# Nanobody mutations against a Lactiplantibacillus Panacea domain-containing protein

Target sequence: MADTISIFDAANWFLKKESMSDKKLQKLCYYMYAWGQALLRKQVFQDTIFQAWAHGPVSPELYHECKEYGWTNIPKDKFSNASSITNEDIKHLLESVWVTYGDKDANELEALTHREAPWILARAGAQSGERSNNPLSDSVVREFYQGIYNGD

Starting nanobody, numbered sequentially along the chain: EVQLQASGGGLVQAGGSLRLSCAASGSISRFFIWAWYRQSPGKERELVAKSFFGFEKYADSVKGRFTISNDAAKNTVDLQMNSLKPEDTAVYYCNAIYFNFSSSFSGVGSVWGQGTQVTVSS

Structure prediction before any mutation:
């Protein structure tokens, strides 16, 4: 069974739960990446690196596929050609991310990422609203969410 | 203020079963990580089971015998303990992680319940 997936496999998985905006989809995929680092100790997405954009962590690859929708919801079938997810740890983690974060709206998720070290440190002092393409650090992400998981 | 109340401990013969329960009270915070730990006299507290909604981790000594489960609507977590052994004798503690947007650092908080005694006789 594959031990990594495309970010588009995860995006399809989340969109099958409900149609949502690009901002919300980006944050759910970010938290899948983040908890993958903490709990599976690997980069679960084979095809992206998250960047510290002004509105929180963003996959540029996912952004380019979703930007045509602007502020509107992305249809549930946008990525219907994505591969099935068969790895049990990845499926369980997607479910955990969905139950934990899926009932929050896009602005709540953005606000949460703005309080967390991985995004803050990758901003490297950029002003509020200032553009940045700096990548998030896998090691900072792993340590931060491991800290939450362990109750530190 | 968030509080946890653990219950369900007691005395049971080896091979028996117990179900521990941990319930939250207080604010509207929803827990997203639940854990059970145990501590025997003279030993360090050890993780028994941890749940991140469907992603579960168990101590090797309890795998296949213990099951953690949670009910998000009731804000509870249970530990079903089957095929109990004298070595399972301990005080059992629940722990939970919740979102706390009043926190200035991380947006999360952590809370522990009082222990419940489990005693397994041979």
């Amino acid at each position: 069974m594959a031990d990594t997936i495309s970010i588009f496999d995860a995006a399809n998985w989340f969109l099958k739960k409900e149609s949502m905006s690009d901002k919300k989809l980006q944050k759910l995929c970010y938290y899948m990446y983040a908890w993958g680092q903490a709990l599976l100790r690997k980069q679960v997405f084979q095809d992206t690196i998250f960047q510290a954009w002004a509105h929180g962590p963003v996959s540029p690859e996912l952004y380019h596929e979703c930007k045509e929708y602007g502020w509107t919801n992305i249809p549930k079938d946008k990525f219907s050609n994505a591969s099935s997810i068969t790895n049990e740890d990845i499926k369980h983690l997607l479910e955990s991310v969905w139950v934990t974060y899926g009932d929050k709206d896009a602005n709540e998720l953005e606000a949460l990422t703005h309080r967390e070290a991985p995004w803050i440190l990758a901003r490297a002092g950029a002003q509020s609203g200032e553009r940045s393409n700096n990548p998030l650090s896998d090691s900072v992400v792993r340590e931060f969410y491991q800290g939450i998981y362990n109750g530190d | 203020e968030v509080q946890l109340q653990a219950s369900g401990g007691g005395l049971v013969q080896a091979g028996g079963s117990l179900r521990l329960s941990c319930a939250a009270s207080g604010s509207i915070s929803r827990f997203f990580i639940w854990a059970w730990y145990r501590q025997s006299p003279g030993k360090e507290r050890e993780l028994v089971a941890k749940s991140f909604f469907g992603f579960e981790k168990y101590a090797d000594s309890v795998k296949g015998r213990f099951t953690i489960s949670n009910d998000a609507a009731k804000n509870t977590v249970d530990l079903q303990m089957n095929s109990l052994k004298p070595e399972d004798t301990a005080v059992y503690y629940c722990n939970a992680i919740y979102f706390n947007f009043s926190s200035s650092f991380s947006g999360v908080g952590s809370v522990w319940g009082q222990g419940t005694q489990v005693t397994v006789s041979s």

All structures and binding changes here come from computational modelling, not from measurement.

## F53Y

The predicted binding change for F53Y is a large decrease. The binder's Phe53, in CDR2, rests against target Ser96, Val99 and Thr100. Tyrosine adds a backbone hydrogen bond to target His92 but loses Thr100, while the binder's neighbouring Phe52 loses target Leu93, Thr100 and its backbone bond to Ser96. The extra hydroxyl may be hard to accommodate, shifting the loop. The starting design remains the current lead.

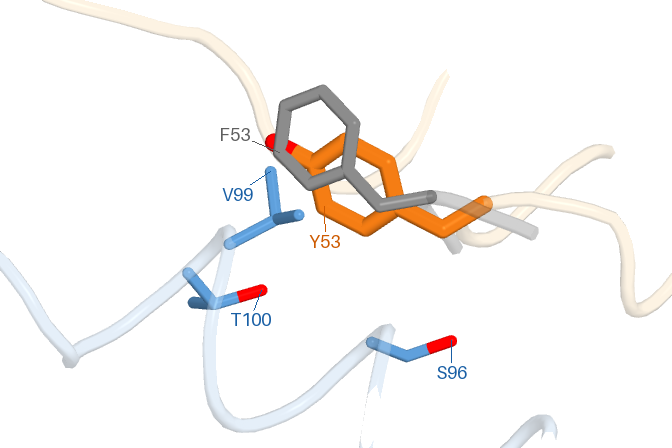
F53Y beside target Ser96, Val99 and Thr100, with the old side chain gray, the new one orange and target residues blue. These views use one predicted model apiece and draw its polar contacts as dashes; the discussion ignores those that don't recur across predictions.

## F52L

If F52L is introduced, binding is expected to be severely impaired. The binder's Phe52 nestles among target Trp35, Leu39, Leu93, Ser96 and Thr100, and with leucine there is no reliable bound structure. Leucine is still hydrophobic, so this patch probably needs the size or flat face of the ring. Phe52 stays.

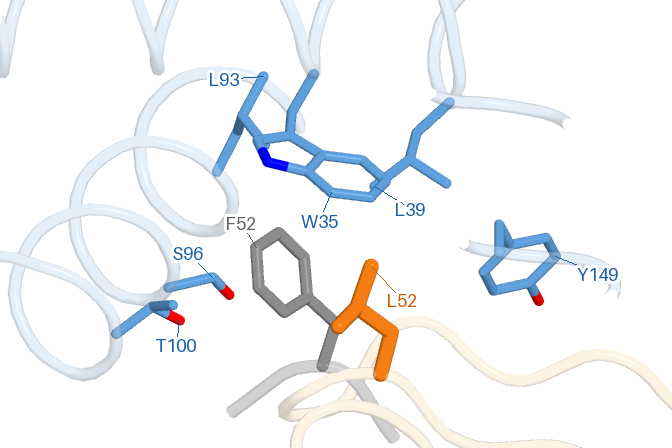
F52L with target Trp35, Leu39, Leu93, Ser96, Thr100 and Tyr149.

## N100K

The outcome of N100K for modelled target engagement is a heavy loss. Asn100, in CDR3, only grazes target Arg115, and lysine finds no consistent partner. The binder's Phe101 and Ser103 both lose their backbone hydrogen bonds to Arg115, so a plausible cause is repulsion between the new positive charge and that arginine. The candidate is dropped.

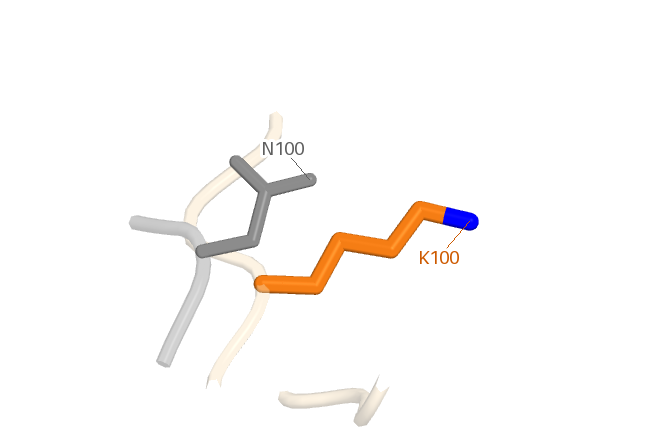
N100K, with no target residue near enough to be drawn.

## R30L

For R30L, the computed change in binding is a steep drop. Arg30, in CDR1, forms a salt bridge with target Asp103 and hydrogen bonds to the backbone of target Val99 and Thr100, despite sitting near the target's positive Lys104. Leucine's side chain can make none of these bonds, which may be why the complex cannot be modelled with confidence. The current lead is unchanged.

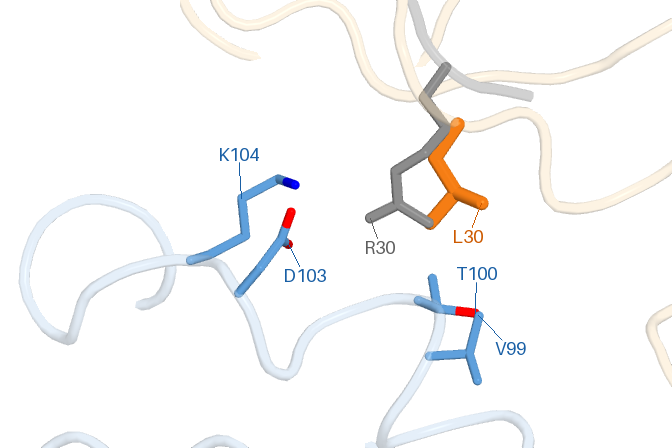
R30L with target Val99, Thr100, Asp103 and Lys104.

## F32P

With F32P in place, predicted binding is much weaker. Phe32, in CDR1, lies against target Thr100 and Ile148, whereas proline holds no lasting contact. The binder's Phe52 also loses target Leu93 and its backbone bond to Ser96. Proline removes most of the side chain and restricts the backbone, and either could contribute. It is not kept.

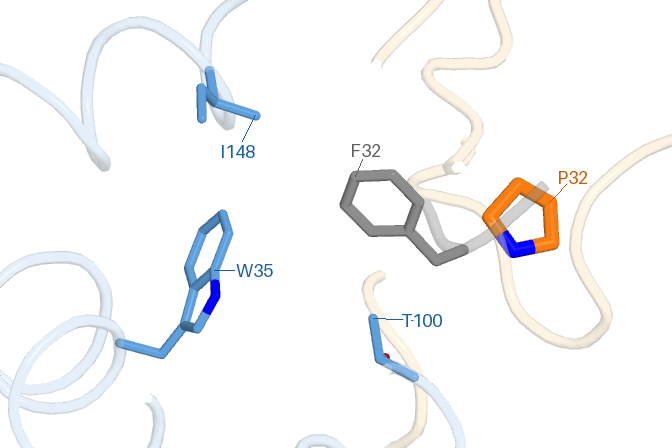
F32P with target Trp35, Thr100 and Ile148.

## R30W

R30W results in a large loss of predicted engagement. No dependable binding geometry emerges once tryptophan replaces the arginine that paired with target Asp103. With both leucine and a bulky aromatic faring badly, this polar spot seems to call for positive charge or flexible hydrogen bonding. Arg30 stays.

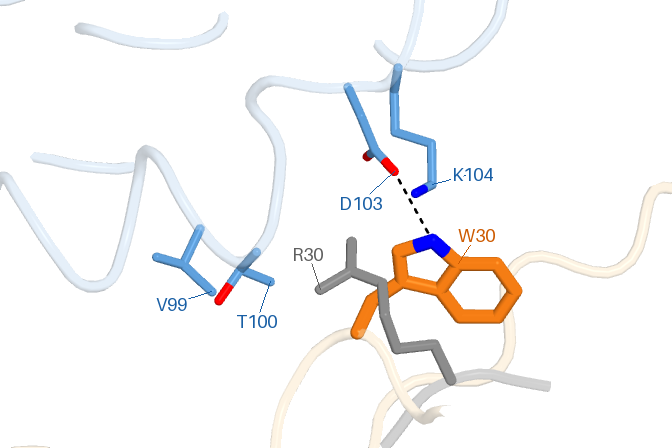
R30W with target Val99, Thr100, Asp103 and Lys104.

## F32L

The modelled binding change for F32L is a sharp decrease. Leucine might seem a reasonable substitute for a ring touching target Thr100 and Ile148, yet the candidate has no trustworthy placement on the target. Hydrophobicity alone is evidently not enough here, though there are no new contacts to show why. The starting design is still the current lead.

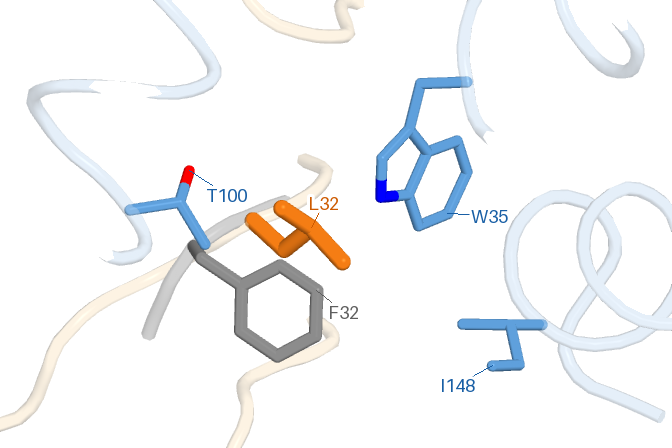
F32L with target Trp35, Thr100 and Ile148.

## G54Y

If G54Y is introduced, binding is predicted to improve. Gly54, in CDR2, only brushes target His92 and Ser96. Tyrosine lies against His92 and Glu95 and makes a backbone hydrogen bond to Ser96, while the binder's Phe55 picks up target Asp89. The ring probably covers helix surface that glycine leaves unused, and tyrosine's mix of aromatic and polar character suits such a site. This candidate becomes the current lead.

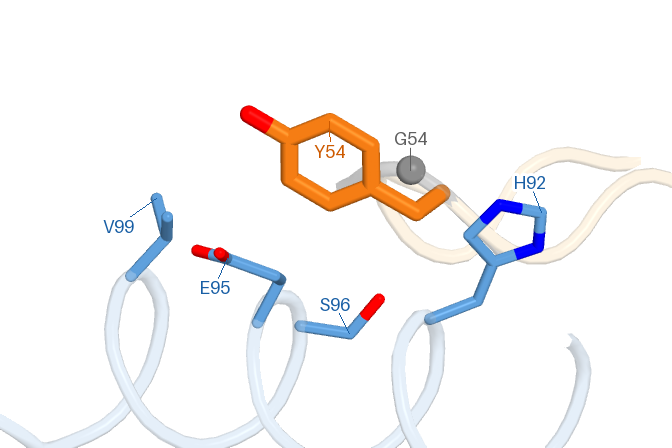
G54Y with target His92, Glu95, Ser96 and Val99.

## F53G

Added to G54Y, F53G gives a further gain in computed engagement. The contact with target Ser96, Val99 and Thr100 shrinks to a light touch on the first two. The binder's Phe52 trades target Leu93 for Tyr149, its Ile33 loses target Trp35, and its Phe55 loses target Asp89.

These mostly lost contacts do not explain the gain. Glycine may relieve crowding or let the loop settle beside Tyr54, which would also fit the poor result for the bulkier F53Y. The current lead now carries F53G and G54Y.

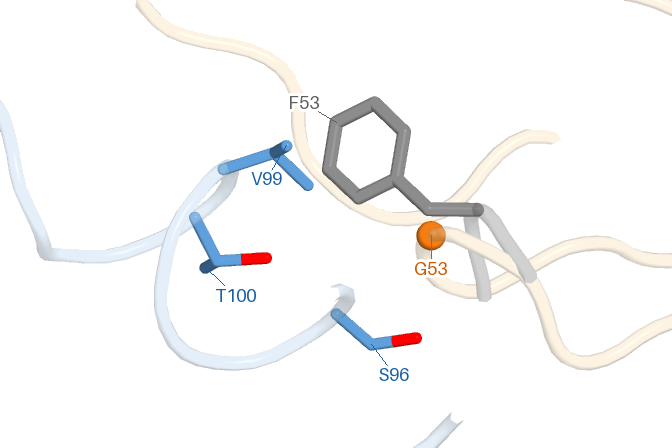
F53G with target Ser96, Val99 and Thr100.

## F32I

Predicted binding for F32I is essentially unchanged. Isoleucine keeps target Thr100 but not Ile148. Elsewhere, the binder's Ser29 gains hydrogen bonds with target Asp103 and Lys104 and its Phe52 reaches target Tyr101, while its Ile33 loses target Ile148 and its Tyr54 loses target His92. These shifts may cancel out.

The ring is therefore dispensable in this setting. Leucine and proline were tried before CDR2 changed, so the difference could reflect either side-chain shape or the altered background. The current lead keeps Phe32.

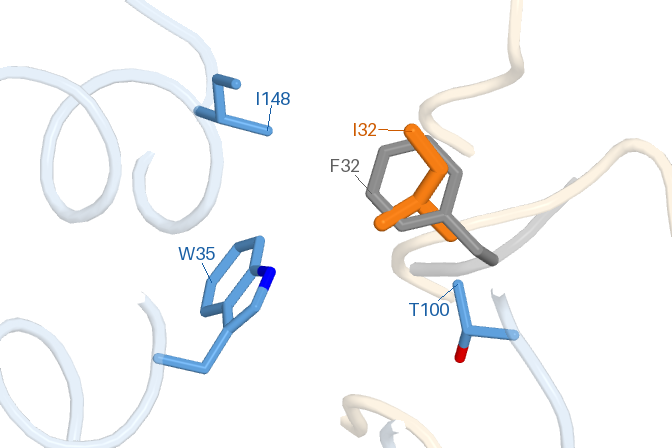
F32I with target Trp35, Thr100 and Ile148.

## R30K

If R30K is introduced, binding is expected to stay about the same. In the current lead, Arg30 has lost its original bonds and merely sits near target Lys104. Lysine restores the salt bridge to target Asp103 and a hydrogen bond to the backbone of target Val99, with no net benefit. Its tolerance fits a preference for a flexible positive residue, although leucine and tryptophan were tested only in the starting design. Arg30 is retained.

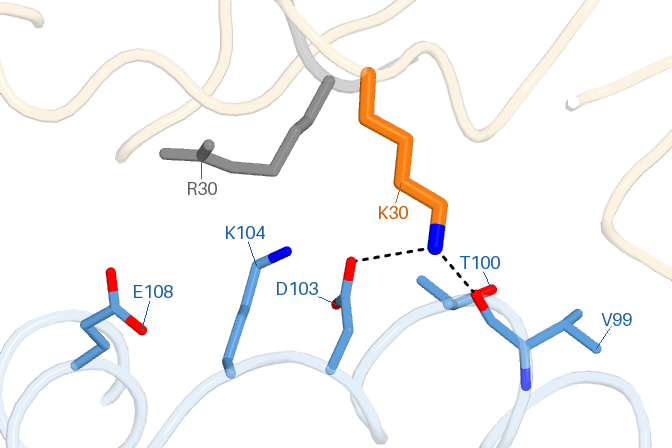
R30K with target Val99, Thr100, Asp103, Lys104 and Glu108.

## F31V

F31V makes no real difference to modelled engagement. Neither phenylalanine nor valine at this CDR1 position holds a persistent contact with the target, so there is presumably little to lose by shrinking it. The mutation is not carried forward.

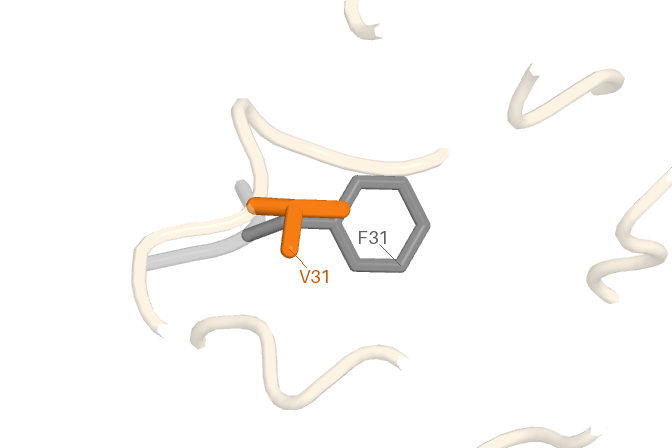
F31V, with no target residue within drawing range.

## N100D

The computed binding change for N100D is negligible. Like asparagine, aspartate only skims target Arg115, and no salt bridge forms. Together with N100K, this suggests that a long positive side chain is unwelcome here but a short negative one earns nothing. The current lead keeps Asn100.

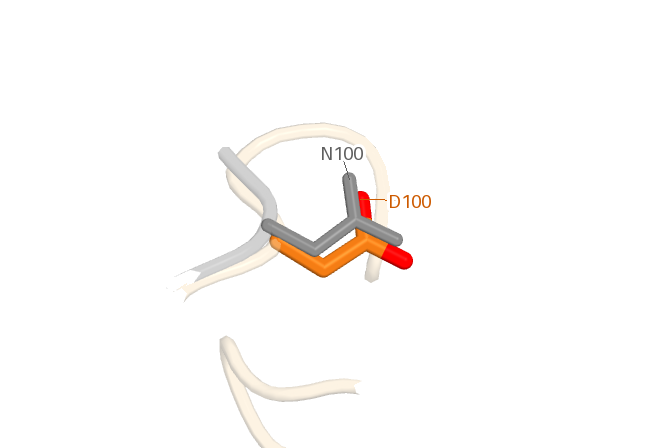
N100D, with no target residue close enough to show.

## V108E

With V108E introduced, predicted binding is impaired. The binder's Val108, in CDR3, makes a hydrophobic contact with target Ile148. Glutamate still touches it but brings a negative charge close to target Glu116. The binder's Phe101 also loses its backbone bond to target Arg115, and its Ser106 loses target Phe144. Charge repulsion likely unsettles the loop, and Val108 stays.

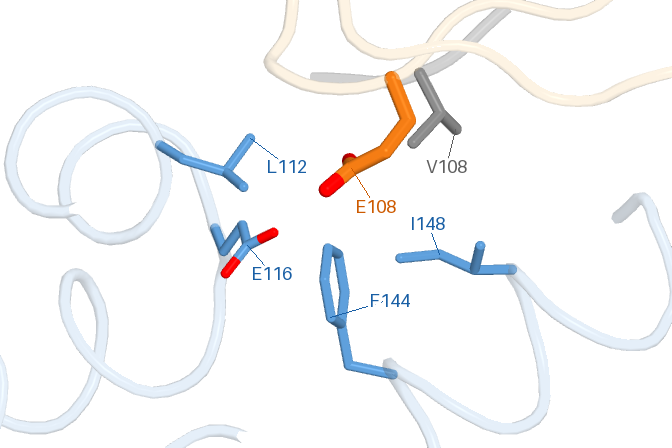
V108E with target Leu112, Glu116, Phe144 and Ile148.

## F101S

The outcome of F101S for predicted engagement is little or no change. Phe101, in CDR3, leans on target Arg115 and bonds to it through the backbone, whereas serine makes only glancing contact. The contacts do not show why this costs so little, but the pairing seems not to be essential. The current lead stands.

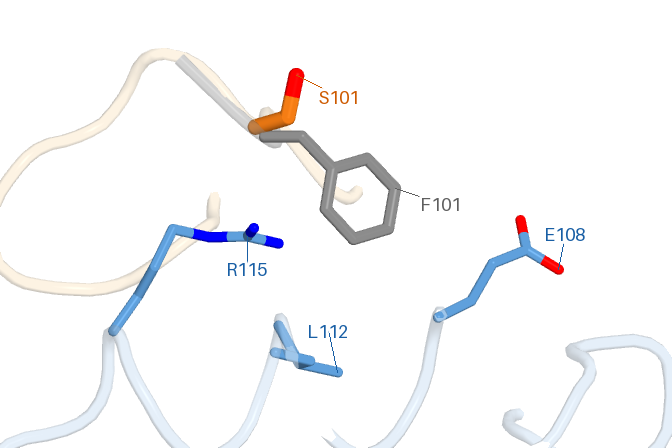
F101S with target Glu108, Leu112 and Arg115.

## The resulting design

The best design overall carries G54Y and F53G. It has a confidently modelled interface and is predicted to bind far better than the starting nanobody.

Final sequence: EVQLQASGGGLVQAGGSLRLSCAASGSISRFFIWAWYRQSPGKERELVAKSFGYFEKYADSVKGRFTISNDAAKNTVDLQMNSLKPEDTAVYYCNAIYFNFSSSFSGVGSVWGQGTQVTVSS

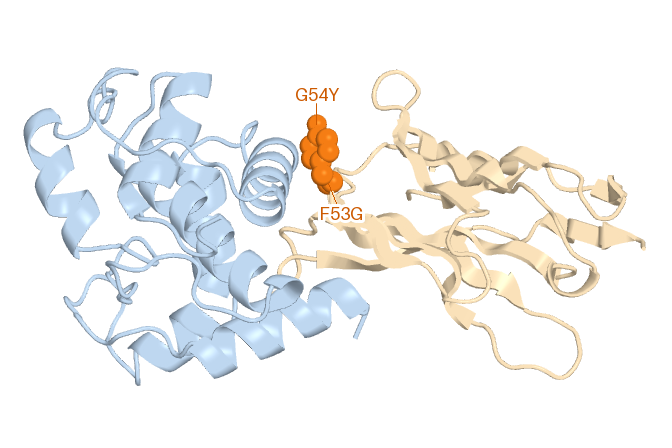
The final complex, with the target pale blue, the binder pale orange and the side chains that differ from the start as orange spheres.

## What this target wants

The predictions favor an aromatic CDR2 against the target's helices. Binder Phe52 should keep its ring on target Trp35, Leu39, Thr100 and Tyr149. Tyrosine at binder position 54 covers target His92 and Glu95, and does best with glycine at 53. The binder's Ile33, Lys50, Phe55 and Phe99 also carry contacts, but were never varied.

In CDR1, the predictions favor arginine or lysine at 30 and phenylalanine or isoleucine at 32. In CDR3, they favor hydrophobic valine at 108 against target Ile148 and asparagine or aspartate at 100. Binder positions 31 and 101 tolerate the smaller residues tried.

The binder changes to avoid, on these predictions, are leucine at 52, tyrosine at 53, leucine or tryptophan at 30, and leucine or proline at 32. The same goes for placing like charges together, as with lysine at 100 near target Arg115 or glutamate at 108 near target Glu116.